The target was the H/ACA RNA-protein complex protein Gar1 from a Candidatus Methanomethylophilaceae archaeon.

Target sequence: MDYLGEVETITHDGKIIVRAVTTPDVNNTVFDSLEHKIGTVKRVFGPVDSPYVTVLPTTKADLNGYLNKKTYFKGENRNGKDKGRRGRN

Starting nanobody, numbered sequentially along the chain: EVQLVESGGGLVQPGGSLRLSCAASGRTSSTDGMGWYRQAPGKGRELVAGIFVDVGITGYADSVKGRFTISRDNAKNTLYLQMNSLRPEDTAVYYCAFLVGETVFWRAEDVDYWGQGTLVTVSS

Predicted structure:
Amino acid sequence: MDYLGEVETITHDGKIIVRAVTTPDVNNTVFDSLEHKIGTVKRVFGPVDSPYVTVLPTTKADLNGYLNKKTYFKGENRNGKDKGRRGRN
Amino acid sequence: EVQLVESGGGLVQPGGSLRLSCAASGRTSSTDGMGWYRQAPGKGRELVAGIFVDVGITGYADSVKGRFTISRDNAKNTLYLQMNSLRPEDTAVYYCAFLVGETVFWRAEDVDYWGQGTLVTVSS
């Protein structure tokens, strides 16, 4: 899983807005820091270098609990170029 | 298709104010992005301000922050740019822009529809 960014706001219609440090693909799965699924990417927009990401949450309950939380994403469209070997323990 | 018509440009003295309008018609959605871009002579089009009303997100170029305000009247499908404390370097043709899609950035190559532009001249 890769770091996506922090939740900046929750919309009135129950969507999570993440201020991201990278550009995910639409439909990628988004997780919290405990690897629990929180939703999927619906839209990516705004500044190129630090985009906003609309996440459609799995559930509408308790969404304000996500504010300021770190989020992560998974779902490469293609096989990654680097496998990321961590030559450590 | 989407049609965009800008108005409100003109000649103004430094320190003055103008309000630009952009009437949008055709197939539009409240989830679409809109923005104002400007082009000075010999320059490319650059973002001035952008808005995604459905999520309440706006963005401004650093050069206009605190002086310009973007807003949209969804009922009239009209985009506004309030320009205060105008400076000679704000002189440009201002374009209304419309962005469609699930991955859309505030940069000129991502704009799907442009208006014809309205000239703003800031000069003594």
């Amino acid at each position: 899983m890769d770091y996506l960014g922090e939740v900046e706001t929750i919309t009135h219609d129950g969507k999570i807005i993440v201020r991201a440090v990278t550009t995910p693909d639409v439909n990628n799965t988004v997780f919290d820091s405990l690897e629990h699924k929180i939703g999927t990417v619906k839209r990516v927009f705004g500044p190129v270098d630090s985009p906003y990401v609309t996440v459609l949450p799995t559930t509408k309950a308790d969404l304000n609990g996500y504010l300021n939380k770190k989020t992560y994403f998974k779902g490469e469209n293609r096989n990654g170029k680097d496998k990321g070997r961590r030559g450590r323990n | 298709e989407v049609q965009l018509v800008e108005s409100g440009g003109g000649l103004v003295q430094p320190g003055g104010s103008l309000r630009l309008s952009c009437a949008a018609s055709g197939r539009t959605s409240s989830t679409d992005g809109m923005g104002w871009y400007r082009q000075a002579p010999g320059k490319g089009r650059e973002l001035v301000a952008g808005i995604f009303v459905d999520v309440g997100i706006t963005g401004y170029a650093d050069s206009v922050k605190g002086r310009f305000t973007i807003s949209r009247d969804n009922a009239k499908n009209t985009l506004y740019l309030q320009m205060n404390s105008l400076r000679p370097e704000d002189t440009a043709v201002y374009y209304c822009a419309f962005l469609v899609g699930e991955t859309v950035f505030w940069r000129a190559e991502d704009v799907d529809y442009w208006g014809q532009g309205t000239l703003v001249t800031v000069s003594s």

Every structure and every effect on binding described here was computed rather than measured.

When I57K was made in the binder, predicted binding stayed about the same. In CDR2, I57 had rested against target F45 and Y52. Lysine kept those contacts and added a salt bridge to target E8 and a hydrogen bond to T9, but these brought no net gain, and the starting design remained the parent.

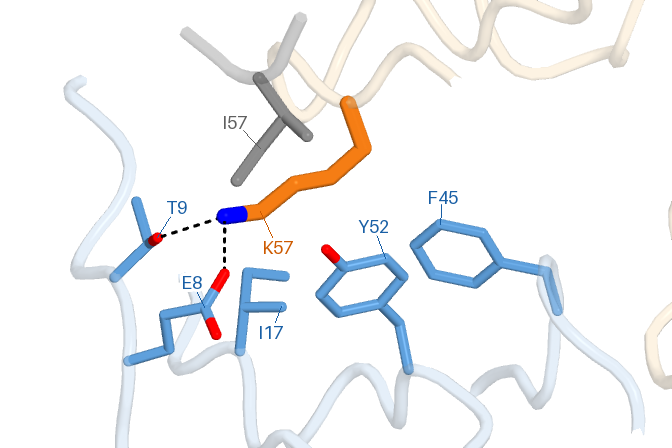
I57K is shown with the old side chain in gray, the new one in orange, and target E8, T9, I17, F45 and Y52 in blue. Dashes in these pictures mark polar contacts in a single prediction; a bond that most other predictions lack is treated as absent in the text.

V111E was expected to weaken the complex and was discarded. Neither valine nor glutamate at this CDR3 position made lasting contact with the target, so the contacts did not explain the loss.

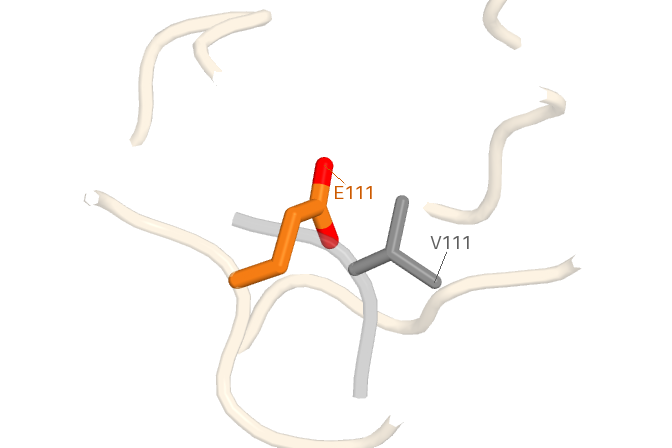
V111E is shown with no target residue near enough to draw.

T31D was a predicted improvement and became the parent. Both residues at this CDR1 position made a backbone hydrogen bond to target R43. No new contact appeared, although a negative charge may have suited the neighborhood of that arginine.

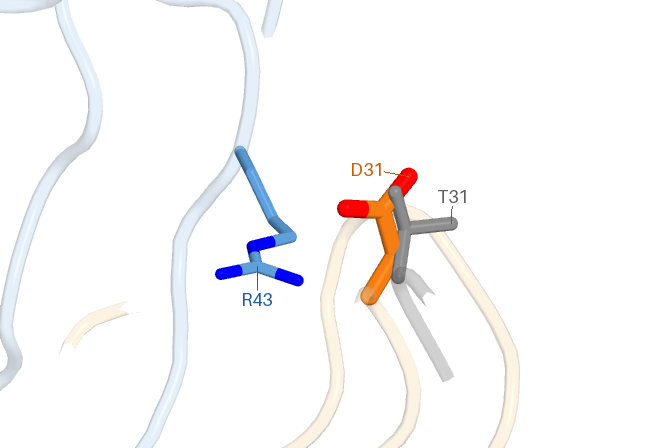
T31D is shown beside target R43.

For I57K on the new parent, the prediction was a neutral change. Lysine again reached target E8 and T9, and lay against I17 as well as F45 and Y52. The cost of stripping water from charged groups may have offset the new bonds, and the mutation was not kept.

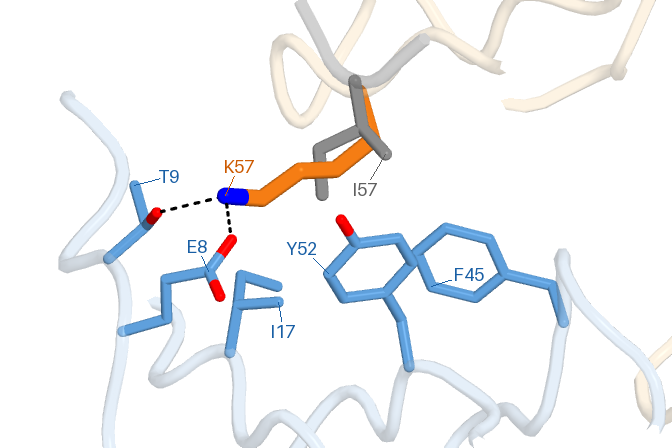
I57K is shown with target E8, T9, I17, F45 and Y52.

With F52A/D54R, predicted binding fell sharply. In CDR2, alanine still touched target F45, as the larger phenylalanine had. Arginine exchanged the salt bridge from D54 to target R43 for one to target D13, but sat close to the positive charge of target K15. Either repulsion or the smaller packing surface could have been responsible.

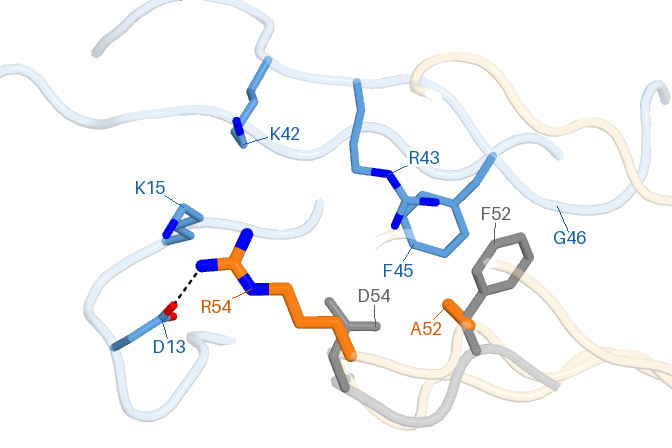
F52A/D54R is shown with target D13, K15, R43 and F45.

V55S/E102G was expected to weaken the complex greatly, and no reliable pose emerged. In the parent, V55 of CDR2 covered target T11, I17 and F45. E102 of CDR3 lay against target V26, formed a salt bridge with K42 and paired its backbone with V44. Serine offered less nonpolar surface and glycine more flexibility, but their effects could not be separated.

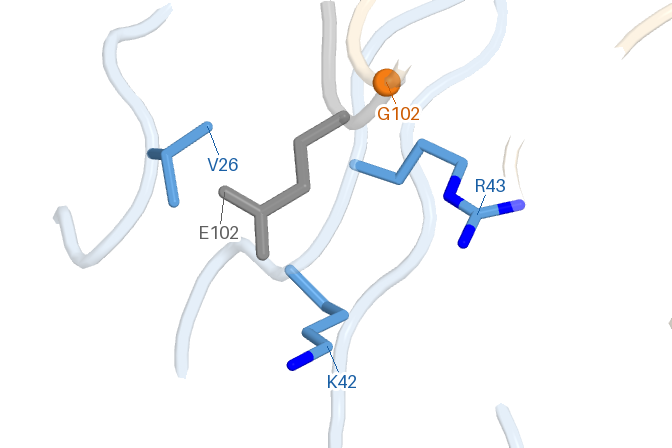
E102G is shown with target V26, K42 and R43.

F52Q/V100K was predicted to improve on the parent, and both mutations were carried forward. Glutamine preserved the contact with target F45, while position 100 in CDR3 had no stable partner before or after. Elsewhere, target R43 switched its salt bridge from binder D54 to D31 and gained a backbone hydrogen bond from G101. Binder I57 picked up target I17, and V104 lost its backbone bond to target G46. The rearrangement may have helped, but neither mutation could be credited alone.

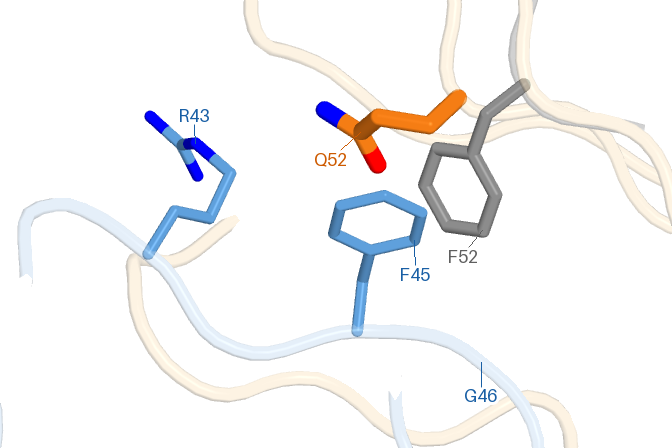
F52Q is shown with target R43, F45 and G46.

For V53E/I57K, the computed result was an improvement, making this variant the parent. Position 53 in CDR2 held no steady contact in either form. K57 added bonds to target E8 and T9 while retaining the packing on I17, F45 and Y52, and binder D31 lost its salt bridge to R43. Because I57K alone had been neutral twice, the gain could have come from V53E, the pairing or the changed background.

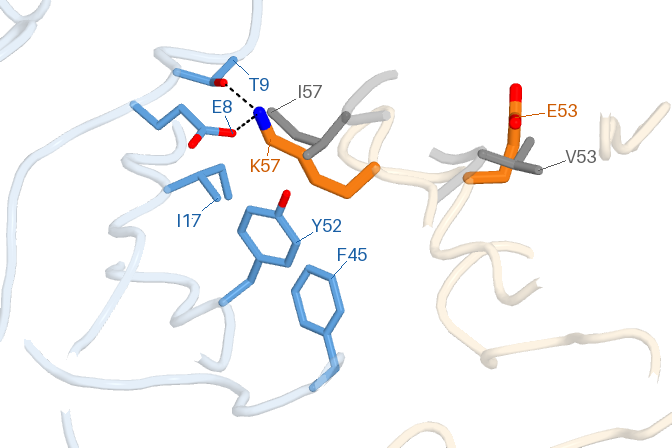
V53E/I57K is shown with target E8, T9, I17, F45 and Y52.

When L99A was made, predicted binding went up, and the mutation was kept. Neither residue at this CDR3 position consistently touched the target. However, binder D31 now packed against target R43 and regained its salt bridge, and T103 reached target G84. The smaller side chain may have let the loops settle more favorably.

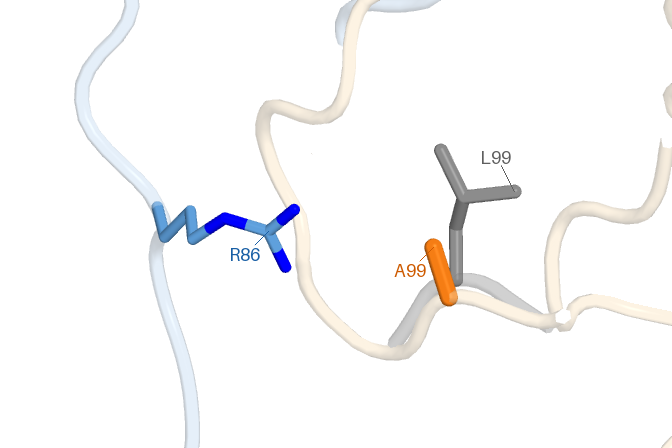
L99A is shown near target R86.

G101A was expected to weaken the complex. Glycine had made a backbone hydrogen bond to target R43, whereas alanine only grazed that residue, and binder D31 stopped packing against it. Even a methyl group may have disturbed the backbone geometry here, and the parent kept its glycine.

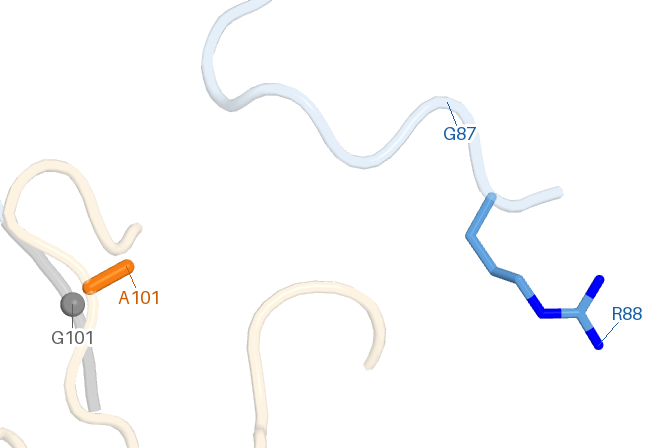
G101A is shown with target G87 and R88.

K57R was a large predicted regression from the parent. Of lysine's target partners, E8, T9, I17, F45 and Y52, arginine retained only Y52. The pose shifted, and binder D31 and T103 lost their packing on target R43 and G84, respectively. Positive charge was apparently not enough, perhaps because the broad guanidinium group fitted poorly.

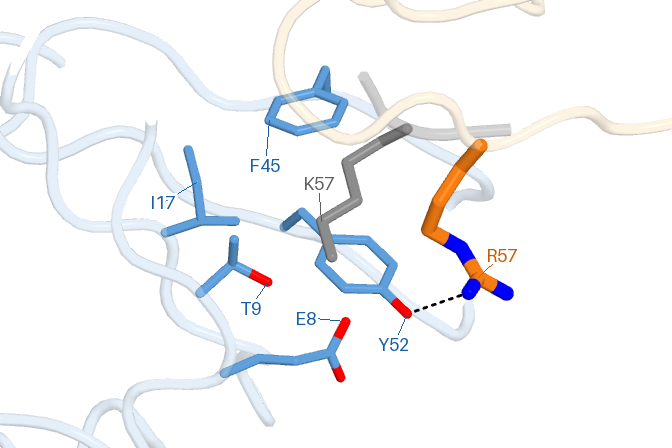
K57R is shown with target E8, T9, I17, F45 and Y52.

For K57F, the prediction was a major setback. The ring lay against target T9, I17 and Y52, but gave up the polar bonds to E8 and T9 and the contact with F45. The binder again shifted, with the same losses at D31 and T103. Since isoleucine had been tolerated earlier, bulk and shape probably mattered beyond the missing charge.

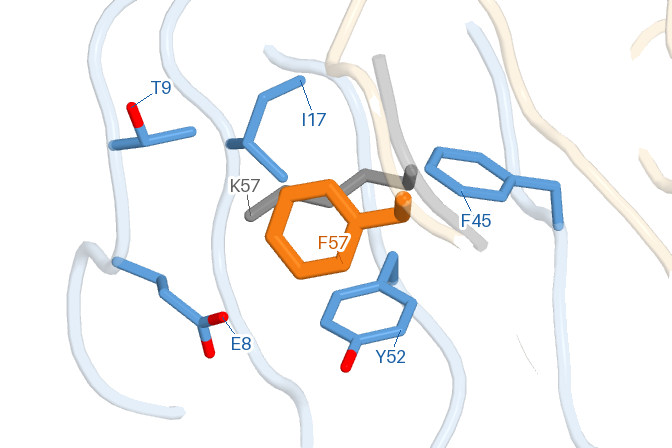
K57F is shown among target E8, T9, I17, F45 and Y52.

With T103S, predicted binding dropped steeply. Threonine in CDR3 had nestled against target V44, G84 and R85, while serine only brushed V26, V44 and R85. The pose moved, and target R43 traded its packing with binder D31 and its bond to G101 for contacts with Q52 and D54. Threonine's methyl group seemed to help seat the loop.

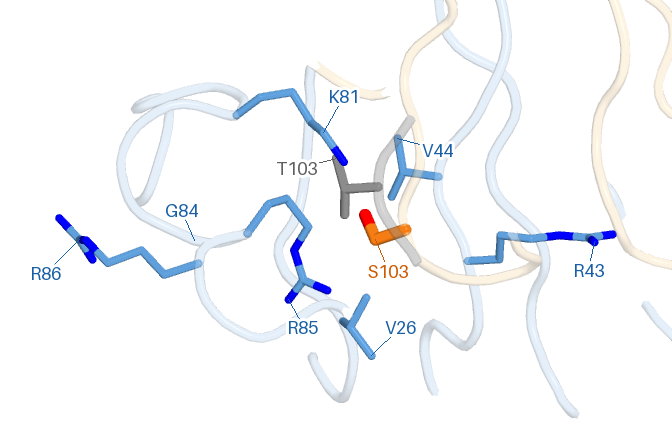
T103S is shown with target V26, V44, G84 and R85.

V55Y was expected to weaken the complex. Valine had packed against target T11, I17 and F45. Tyrosine left T11, spread across target K15, I17, R43, F45 and T54, and hydrogen-bonded to R43. Meanwhile, binder D31 lost its backbone bond to R43, D54 its salt bridge to K15, and R107 its contact with target V48. The larger ring appeared to gain contacts at the expense of others.

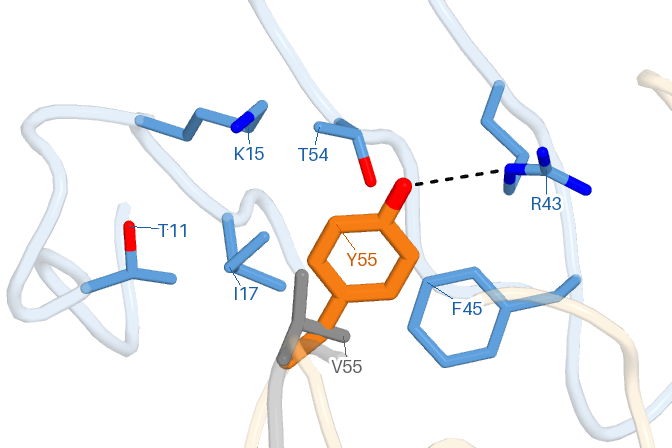
V55Y is shown with target T11, K15, I17, R43, F45 and T54.

D31Q/W106G was predicted to fall far below the parent and could not be placed confidently on the target. The pair removed both the charge facing target R43 and the CDR3 tryptophan, which had covered target F45, G46, P47 and Y52 and paired its backbone with G46. Losing that broad ring was a plausible cause, though it was not tested alone.

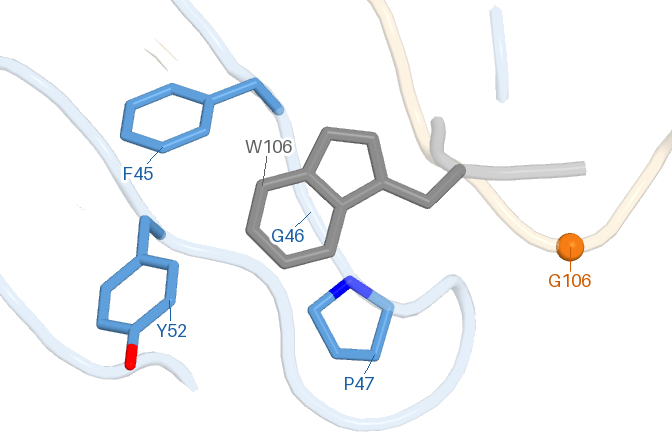
W106G, laid onto the parent's pose, is shown with target F45, G46, P47 and Y52.

For E102L, the computed outcome was a severe setback, with no dependable pose. Glutamate had touched target V26 and G87 and made a backbone bond to V44. Leucine could in principle make that bond too, so the loss suggested that an acidic side chain better suited the basic surroundings of target K42 and R43.

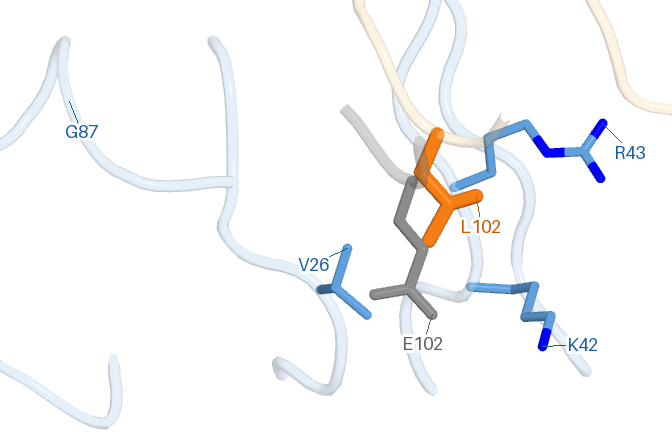
E102L is shown with target V26, K42, R43 and G87.

When T103N/D112E was made in CDR3, predicted binding went far down. Asparagine scarcely reached target V44 and lost threonine's contacts with G84 and R85, while E112 lost aspartate's glancing contact with target R86. A restored backbone bond from binder V104 to target G46 did not compensate. The result echoed T103S, although D112E may have contributed.

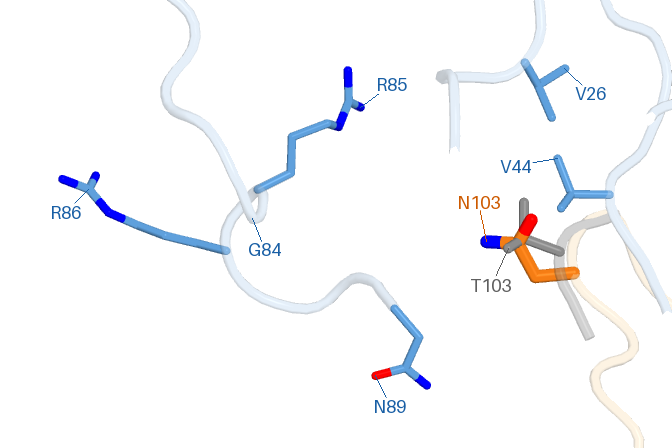
T103N is shown with target V44, G84, R85 and R86.

V104M/F105L was expected to weaken the complex. In CDR3, methionine kept the backbone bond to target V44 and added packing on R43. Leucine touched target F45 and V48, where phenylalanine had spanned T23, V44, V48, P51 and G84. Binder T103 and W106 also lost packing, suggesting that the pair loosened this whole stretch.

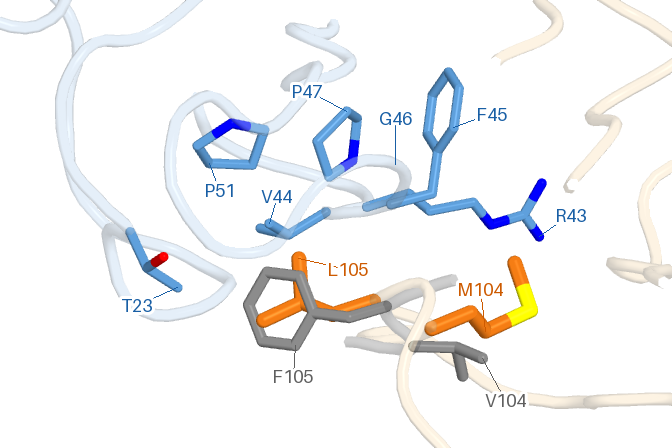
V104M/F105L is shown with target T23, R43, V44, F45 and P51.

Q52Y/T103G was a large predicted regression, and its pose was uncertain. Binder Q52 had touched target F45, and T103 had contacted V44, G84 and R85. Removing the threonine side chain was a likely cause given T103S, but the tyrosine's share remained unknown.

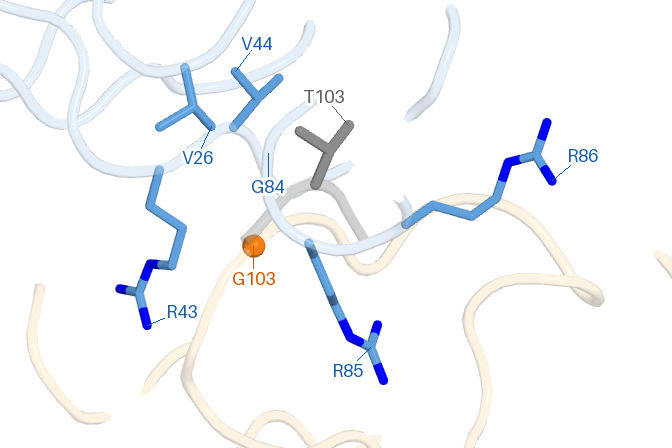
T103G is shown with target V44, G84 and R85.

The best design was therefore T31D/F52Q/V53E/I57K/L99A/V100K, which had a confidently modelled interface and was predicted to bind far better than the start.

Final sequence: EVQLVESGGGLVQPGGSLRLSCAASGRTSSDDGMGWYRQAPGKGRELVAGIQEDVGKTGYADSVKGRFTISRDNAKNTLYLQMNSLRPEDTAVYYCAFAKGETVFWRAEDVDYWGQGTLVTVSS

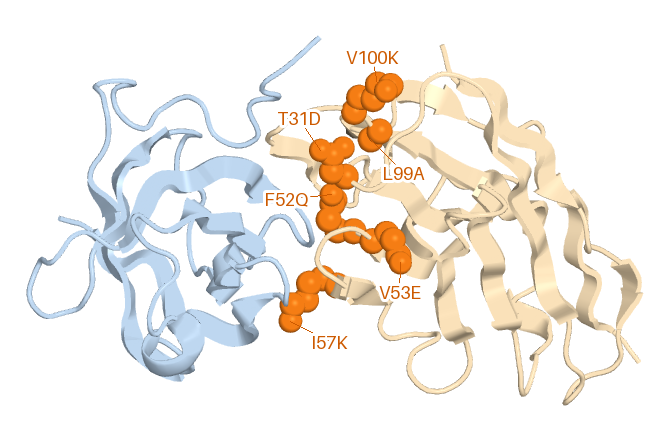
The final complex is shown with the target in pale blue, the binder in pale orange and the mutated side chains as orange spheres.

The predictions favored a binder whose CDR3 ran along target residues R43 to G46, making backbone hydrogen bonds through G101, E102, V104 and W106. This stretch did best with glycine at 101, glutamate at 102 and threonine at 103. The aromatic rings of F105 and W106 supplied broad packing, although each was changed only alongside another mutation.

Around target F45, the models preferred a compact valine at binder position 55 and accepted glutamine at 52. At 57, a slender lysine could both pack and reach target E8 and T9, though it gave no gain alone. Acidic D31 and D54 complemented target R43 and K15, and a small residue at 99 helped without steady contact. The changes to avoid were arginine or phenylalanine at 57, added bulk at 55 or 101, leucine at 102, glutamate at 111 and every tested replacement of T103.